# Reading a Helical Interface, One Mutation at a Time

The target is a DUF4258 domain-containing protein from Peptococcaceae.

Target sequence: MCQRQEGCKAPERCRKVRPEFARSNAQALEEYGQTEYEKLRALFATEGFGCLRLSKHALQREYQKAISEAELRTVILEGDPIEYYANKYGTQKITLWGNVHVGYAKYRTLHIILKKRRSEEKWSVVTVYDPQSKAWQWNENYTERICFCREK

Starting binder, a 71-residue minibinder: GFPPPRIAEEALRMLEAAKRIFRRYFAELERIADRSGASPAERRLIRAIERKFFRAFRRLRYALFRELQAQ

Predicted structure:
């Protein structure tokens, strides 16, 4: 049963964001998301954070106590795309998954959500988070969404 | 015997190295396609091959990482 939906009569209702939406998202990841990530990664490998839109102060204020710049770099360079979405207006969103070391044989998983509008030259970092805060949405590795209920 | 947990960690390291090699391979294919004026169909084929390789690497990476987390 979904931890965020008290009174849920059936666990499968939490996954009833229509199955065609889930398949469409998986198809978009396979057909376009990997390619878009590789483009983003290649540019980041050359230009670093200069290829991204972010206020260093705003990003630091929101994520500084939990996630370092080195951790973000690791996820962007060595991670994998796990979700990809593009709307009819050309706005793209991509979620990156990556692991960073926190000890011997121990890893911390991070997600980075980036967005790019058609009119924009650079990807914008929307949020960075540890998916343990949303564990009910993800499989064991935090690589595959298993709950499509809207937050809020 | 050999320490089993290191096998999964070493395999992850080798997968990341292999991923970097395939990145160079696909970058070279794109350069060849550009020089030769590859058709849209030929470029779609290159991308399809790239998708298959990266999907395989993601699946293996997730399985090995799951093994490390179980320890």

Every structure and every outcome below was computed by a predictive model; none was measured in a laboratory. Each step changed the best design so far, called the parent.

## K19R

Position 19 lies in the binder's helix 1. The K19R mutant was a better predicted binder than the starting design and became the new parent. Lys19 had hydrogen-bonded to the backbone of target Gly79 and formed a salt bridge with target Asp80. Arg19 kept both and added a salt bridge with target Glu78 and a hydrogen bond to its backbone. The likely reason is that arginine's broader charged group can engage more partners at once in this acidic patch.

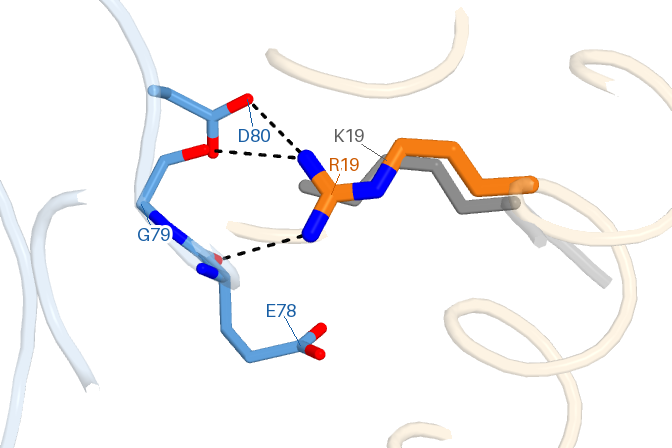
K19R beside target Glu78, Gly79 and Asp80, with the old side chain in gray, the new one in orange and the target's residues in blue. The close-ups each come from a single predicted structure, whose polar contacts are dashed; the text counts only contacts that most of the models share.

## R58F + Y62V

These two mutations sit one turn apart in the binder's helix 2. Together they were expected to help, and the double mutant became the parent. Arg58 had hydrogen-bonded to target Gln34 and packed against Asp80; Phe58 packed against target Asp80, Ile82, Trp97 and Thr143. At position 62, valine kept the tyrosine's packing on target Trp97 and Thr143 but lost its contact with Asp80 and a backbone hydrogen bond to Asn141. The wider nonpolar contact of Phe58 probably contributed, though the pair was not separated.

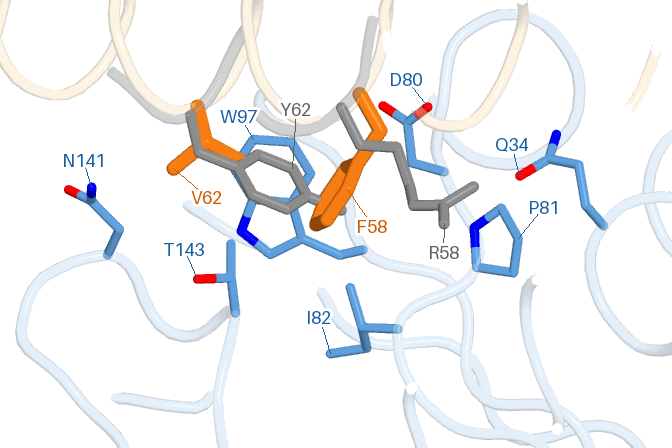
R58F and Y62V near target Gln34, Asp80, Pro81, Ile82, Trp97, Asn141 and Thr143.

## E9I + F58T

One mutation was in helix 1, the other at the newly changed position in helix 2. The pair made a poorer predicted binder, so the parent stayed. Ile9 still packed on target Ala105 but lost the hydrogen bond that Glu9 made to target Tyr107. Thr58 gained a hydrogen bond to target Asp80 and gave up contact with Ile82, Trp97 and Thr143. A small, polar side chain probably suits that nonpolar surface badly, but E9I may share the blame.

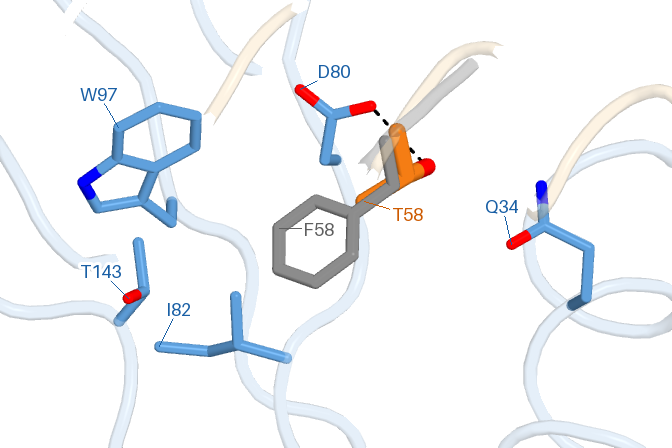
F58T near target Gln34, Asp80, Ile82, Trp97 and Thr143.

## F54L + R61K

Both positions are in helix 2. The prediction hardly moved, and the parent was kept. Leu54 packed on target Gln34 and Glu38 just as Phe54 had. Lys61 preserved the salt bridge with target Asp80 and the hydrogen bond to the backbone of Glu78, and also touched Trp97. The swaps kept the character of each side chain, nonpolar at 54 and positive at 61, which may be why so little changed.

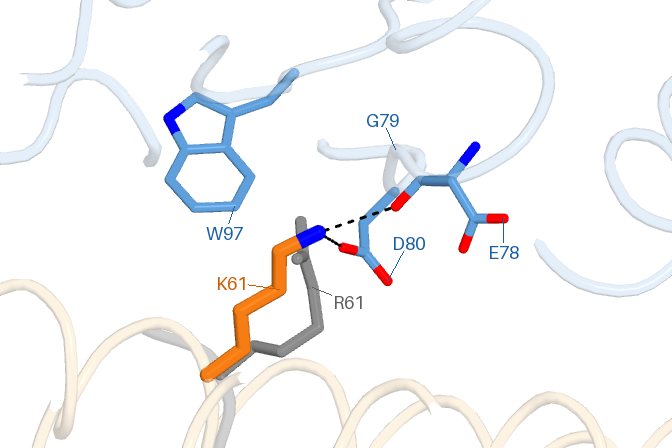
R61K near target Glu78, Gly79, Asp80 and Trp97.

## Q69R

Position 69 is near the end of helix 2, where Gln69 had no steady contact with the target. The mutant was predicted to bind about as well as the parent, which was retained. Arg69 formed hydrogen bonds to target Asn99 and Thr109, yet these brought no predicted gain. The contacts alone do not explain why.

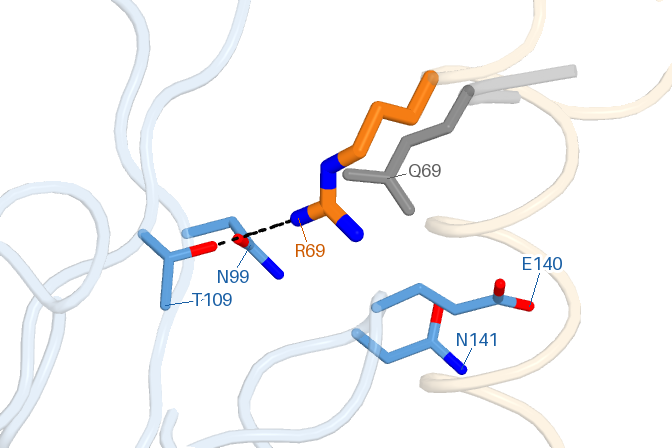
Q69R near target Asn99, Thr109, Glu140 and Asn141.

## R51Q

Position 51 is in the first part of helix 2. This mutation was expected to hurt, and the parent stood. Arg51 had hydrogen-bonded to the backbone of target Glu30 and packed on Glu31. Gln51 hydrogen-bonded instead to the backbone of Glu31 and to Thr35, and packed on Glu31 and Gln34. By contact count it looks no poorer, so the listed contacts do not account for the result.

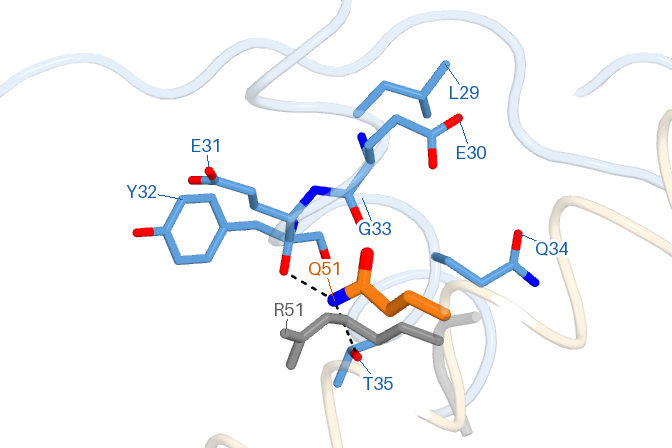
R51Q near target Leu29, Glu30, Glu31, Tyr32, Gly33, Gln34 and Thr35.

## R19M + R55W

One arginine was replaced in each helix. The result was a far poorer predicted binder, and neither mutation was carried forward. In the parent, Arg19 bound target Glu78 and Asp80, while Arg55 packed on target Leu29, Glu30 and Gln34 and hydrogen-bonded to Gln34 and the backbone of Pro81. The model could not place the mutant reliably, so its new contacts cannot be read. Losing two positive charges facing an acidic surface is a plausible cause, but the two losses cannot be told apart.

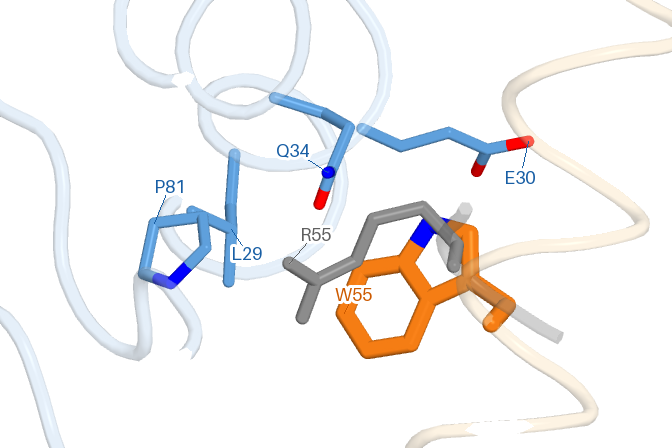
R55W near target Leu29, Glu30, Gln34 and Pro81.

## R51H

This step returned to position 51. Histidine left the prediction essentially level, and the parent remained. His51 packed on target Leu29 and Glu30, without Arg51's hydrogen bond to the backbone of Glu30. Nearby, the binder's Arg47 picked up contacts with target Glu31 and Tyr32, while Arg55 lost its hydrogen bond to Gln34. These gains and losses may roughly offset one another.

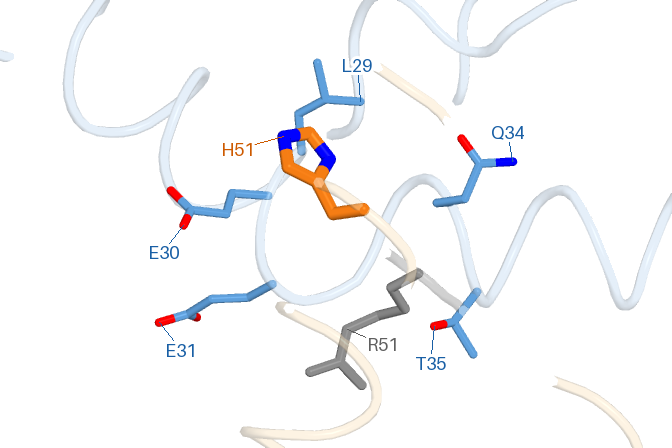
R51H near target Leu29, Glu30, Glu31, Gln34 and Thr35.

## R23L

Position 23 is in helix 1. Leucine here made a far poorer predicted binder, so Arg23 was kept. Arg23 had formed a salt bridge with target Glu38, hydrogen-bonded to the backbone of Leu77 and packed on Arg41, despite the like charge there. Leu23 retained only the packing on Arg41. An uncharged side chain cannot replace the salt bridge, which probably explains much of the loss.

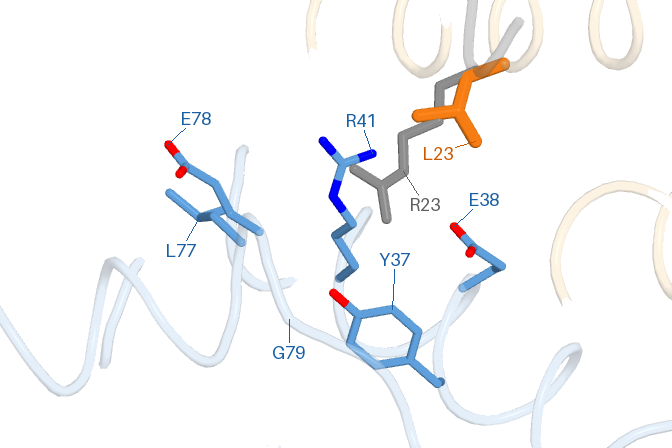
R23L near target Tyr37, Glu38, Arg41, Leu77, Glu78 and Gly79.

## R55F + V62M

Both mutations were in helix 2. The double mutant was expected to bind far less well, and the parent was unchanged. Phe55 had no steady contact with the target, so everything Arg55 did at Leu29, Glu30, Gln34 and Pro81 was gone. Met62 still packed on target Trp97 and Thr143, as Val62 had. The contacts point to position 55 as the more likely source of the damage, without proving it.

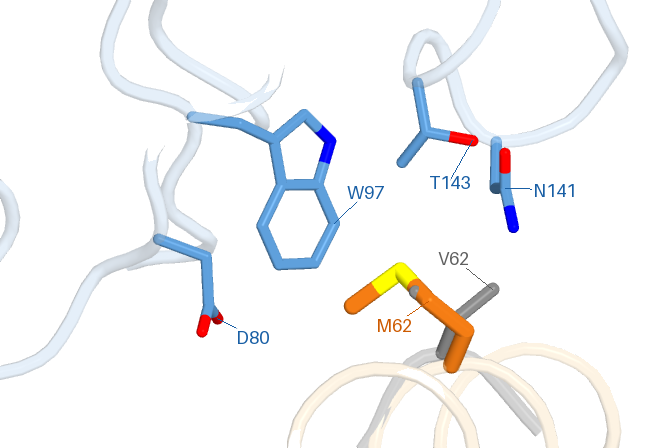
V62M near target Asp80, Trp97, Asn141 and Thr143.

## K52N + F58Y

These helix 2 mutations produced no real change in the prediction, and the parent was retained. Asn52 lost the salt bridge Lys52 made with target Glu30, although the binder's Arg59 now formed one with the same residue. Tyr58 kept the packing on target Asp80, Ile82 and Trp97 but not on Thr143. Tyrosine is aromatic like phenylalanine, which may be why it was tolerated.

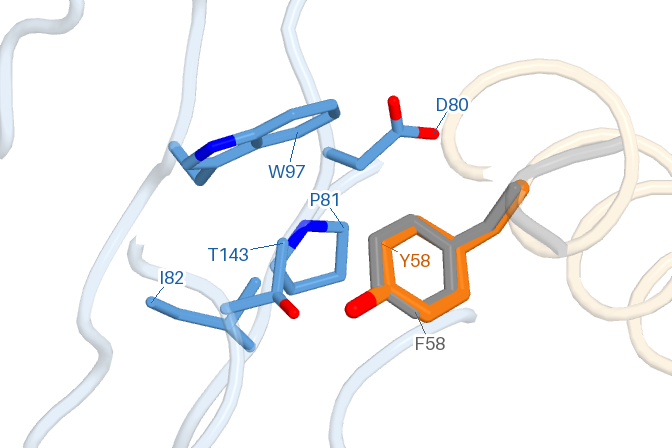
F58Y near target Asp80, Pro81, Ile82, Trp97 and Thr143.

## R66S

Position 66 lies toward the end of helix 2. Serine was predicted to do as well as arginine, no better, and the parent stayed in place. Arg66 had made only marginal contact with target Glu140 and Asn141; Ser66 formed a hydrogen bond to Asn141. With so little contact to lose, a neutral result is unsurprising.

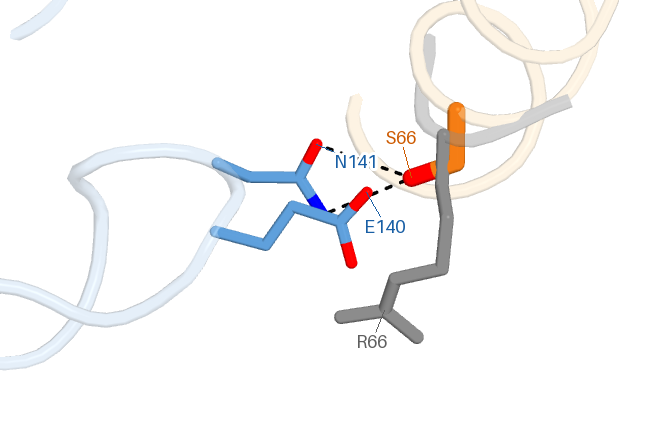
R66S near target Glu140 and Asn141.

## E9D

Position 9 is in helix 1. The mutant was level with the parent, which was kept. Asp9 packed on target Ala105 and hydrogen-bonded to Tyr107, exactly as Glu9 had. Aspartate carries the same charge on a slightly shorter side chain, so the matching prediction makes sense.

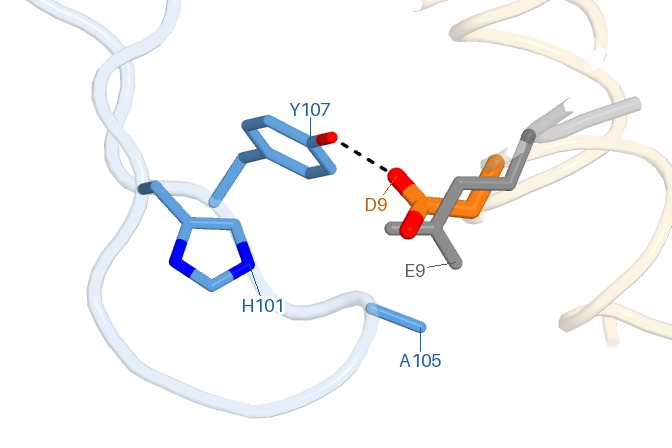
E9D near target His101, Ala105 and Tyr107.

## R55Q

Here position 55 was changed alone. Glutamine made a poorer predicted binder, and Arg55 stayed. Gln55 kept only a faint contact with target Glu30, losing the packing on Leu29 and Gln34 and the hydrogen bonds to Gln34 and the backbone of Pro81. Glutamine is polar but shorter and uncharged, and it probably cannot cover the same ground.

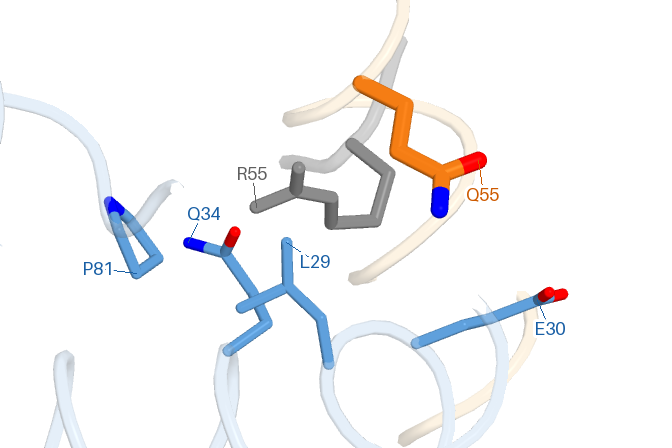
R55Q near target Leu29, Glu30, Gln34 and Pro81.

## R20H + F65V

One mutation was in helix 1, the other in helix 2. Together they were expected to hurt, and the parent held. His20 lost Arg20's salt bridge with target Glu78. Val65 still packed on target Trp97 but no longer reached Asn99 or Tyr107. Lost charge pairing and a smaller nonpolar surface could each contribute; this step cannot divide the blame.

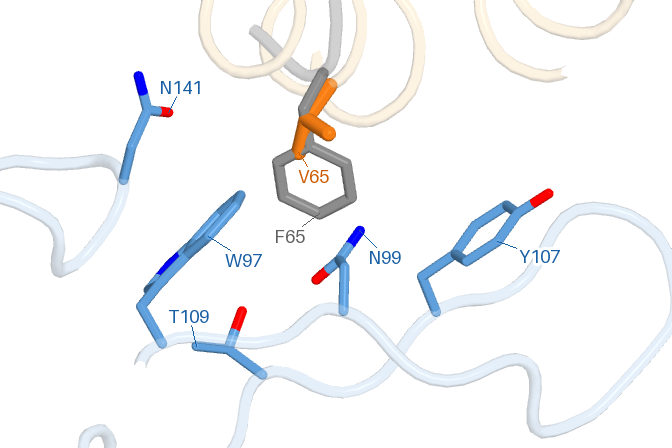
F65V near target Trp97, Asn99, Tyr107, Thr109 and Asn141.

## F58L

Position 58 was now tested alone. Leucine gave a poorer predicted binder, leaving Phe58 in the parent. Leu58 packed on target Asp80 and Trp97 but lost Ile82 and Thr143. Leucine is nonpolar but not aromatic, and its smaller surface probably fills this site less well.

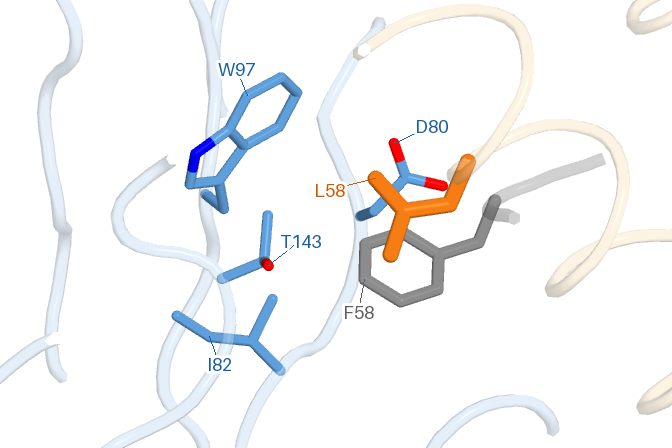
F58L near target Asp80, Ile82, Trp97 and Thr143.

## R55D

This mutation reversed the charge at position 55. The mutant was a far poorer predicted binder and was not kept. Asp55 had no steady contact with the target, so all of Arg55's interactions were lost. A negative side chain close to target Glu30 would also be expected to meet repulsion.

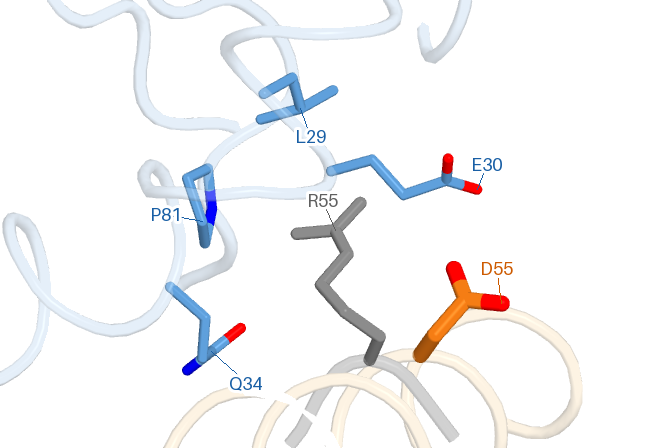
R55D near target Leu29, Glu30, Gln34 and Pro81.

## R51A

Alanine at position 51 was expected to help, and this mutant became the parent. Arg51's hydrogen bond to the backbone of target Glu30 and its packing on Glu31 disappeared; Ala51 packed on target Gln34 instead. The contacts do not show why fewer interactions should score as an improvement. At most, they suggest that Arg51's were not essential.

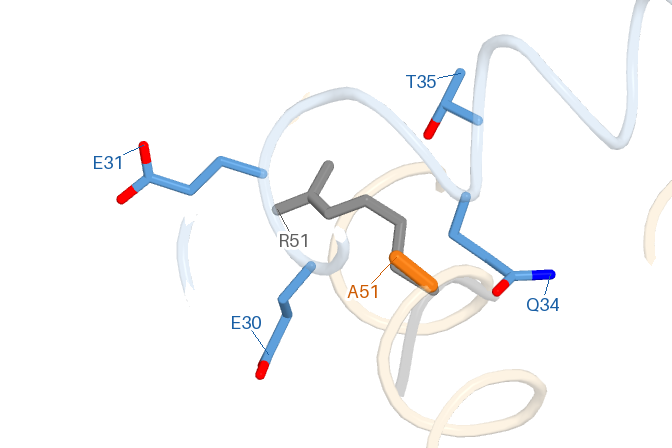
R51A near target Glu30, Glu31, Gln34 and Thr35.

## The final design

The best design carries K19R, R51A, R58F and Y62V, and is a far better predicted binder than the starting one.

Final binder: GFPPPRIAEEALRMLEAARRIFRRYFAELERIADRSGASPAERRLIRAIEAKFFRAFFRLRVALFRELQAQ

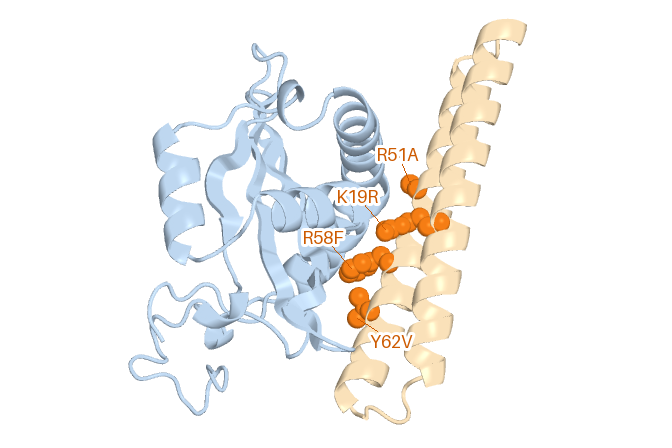
The whole final complex, with the target in pale blue, the binder in pale orange and the side chains that differ from the start as orange spheres.

## What this target wants from a binder

The predictions favor positive side chains facing the target's acidic residues. Arg23, which pairs with Glu38, and Arg55, which lies along Leu29, Glu30 and Gln34, are the clearest cases: each suffered when changed alone. At 19, arginine was favored over lysine for reaching Glu78 and Asp80. At 61, lysine seemed an acceptable stand-in for arginine, though it was tested only alongside F54L.

Beside this charged patch, the target offers a nonpolar surface around Ile82 and Trp97. Position 58 favors a large aromatic side chain there: leucine alone was poorer, threonine was poorer in a pair, and tyrosine held level in a pair. Phe65 probably helps at Trp97 and Tyr107, but it was tested only with R20H. Valine serves at 62, again on paired evidence.

Other positions are more forgiving. Aspartate replaced Glu9 without cost, and changes at 66 and 69 made little difference. Position 51 favors alanine and tolerates histidine, but not glutamine, a pattern the contacts leave unexplained.

The main things to avoid are removing the positive charge at 23 or 55, placing a negative one at 55, and shrinking the aromatic group at 58. An added hydrogen bond is no guarantee of a better prediction, as Q69R and R51Q showed.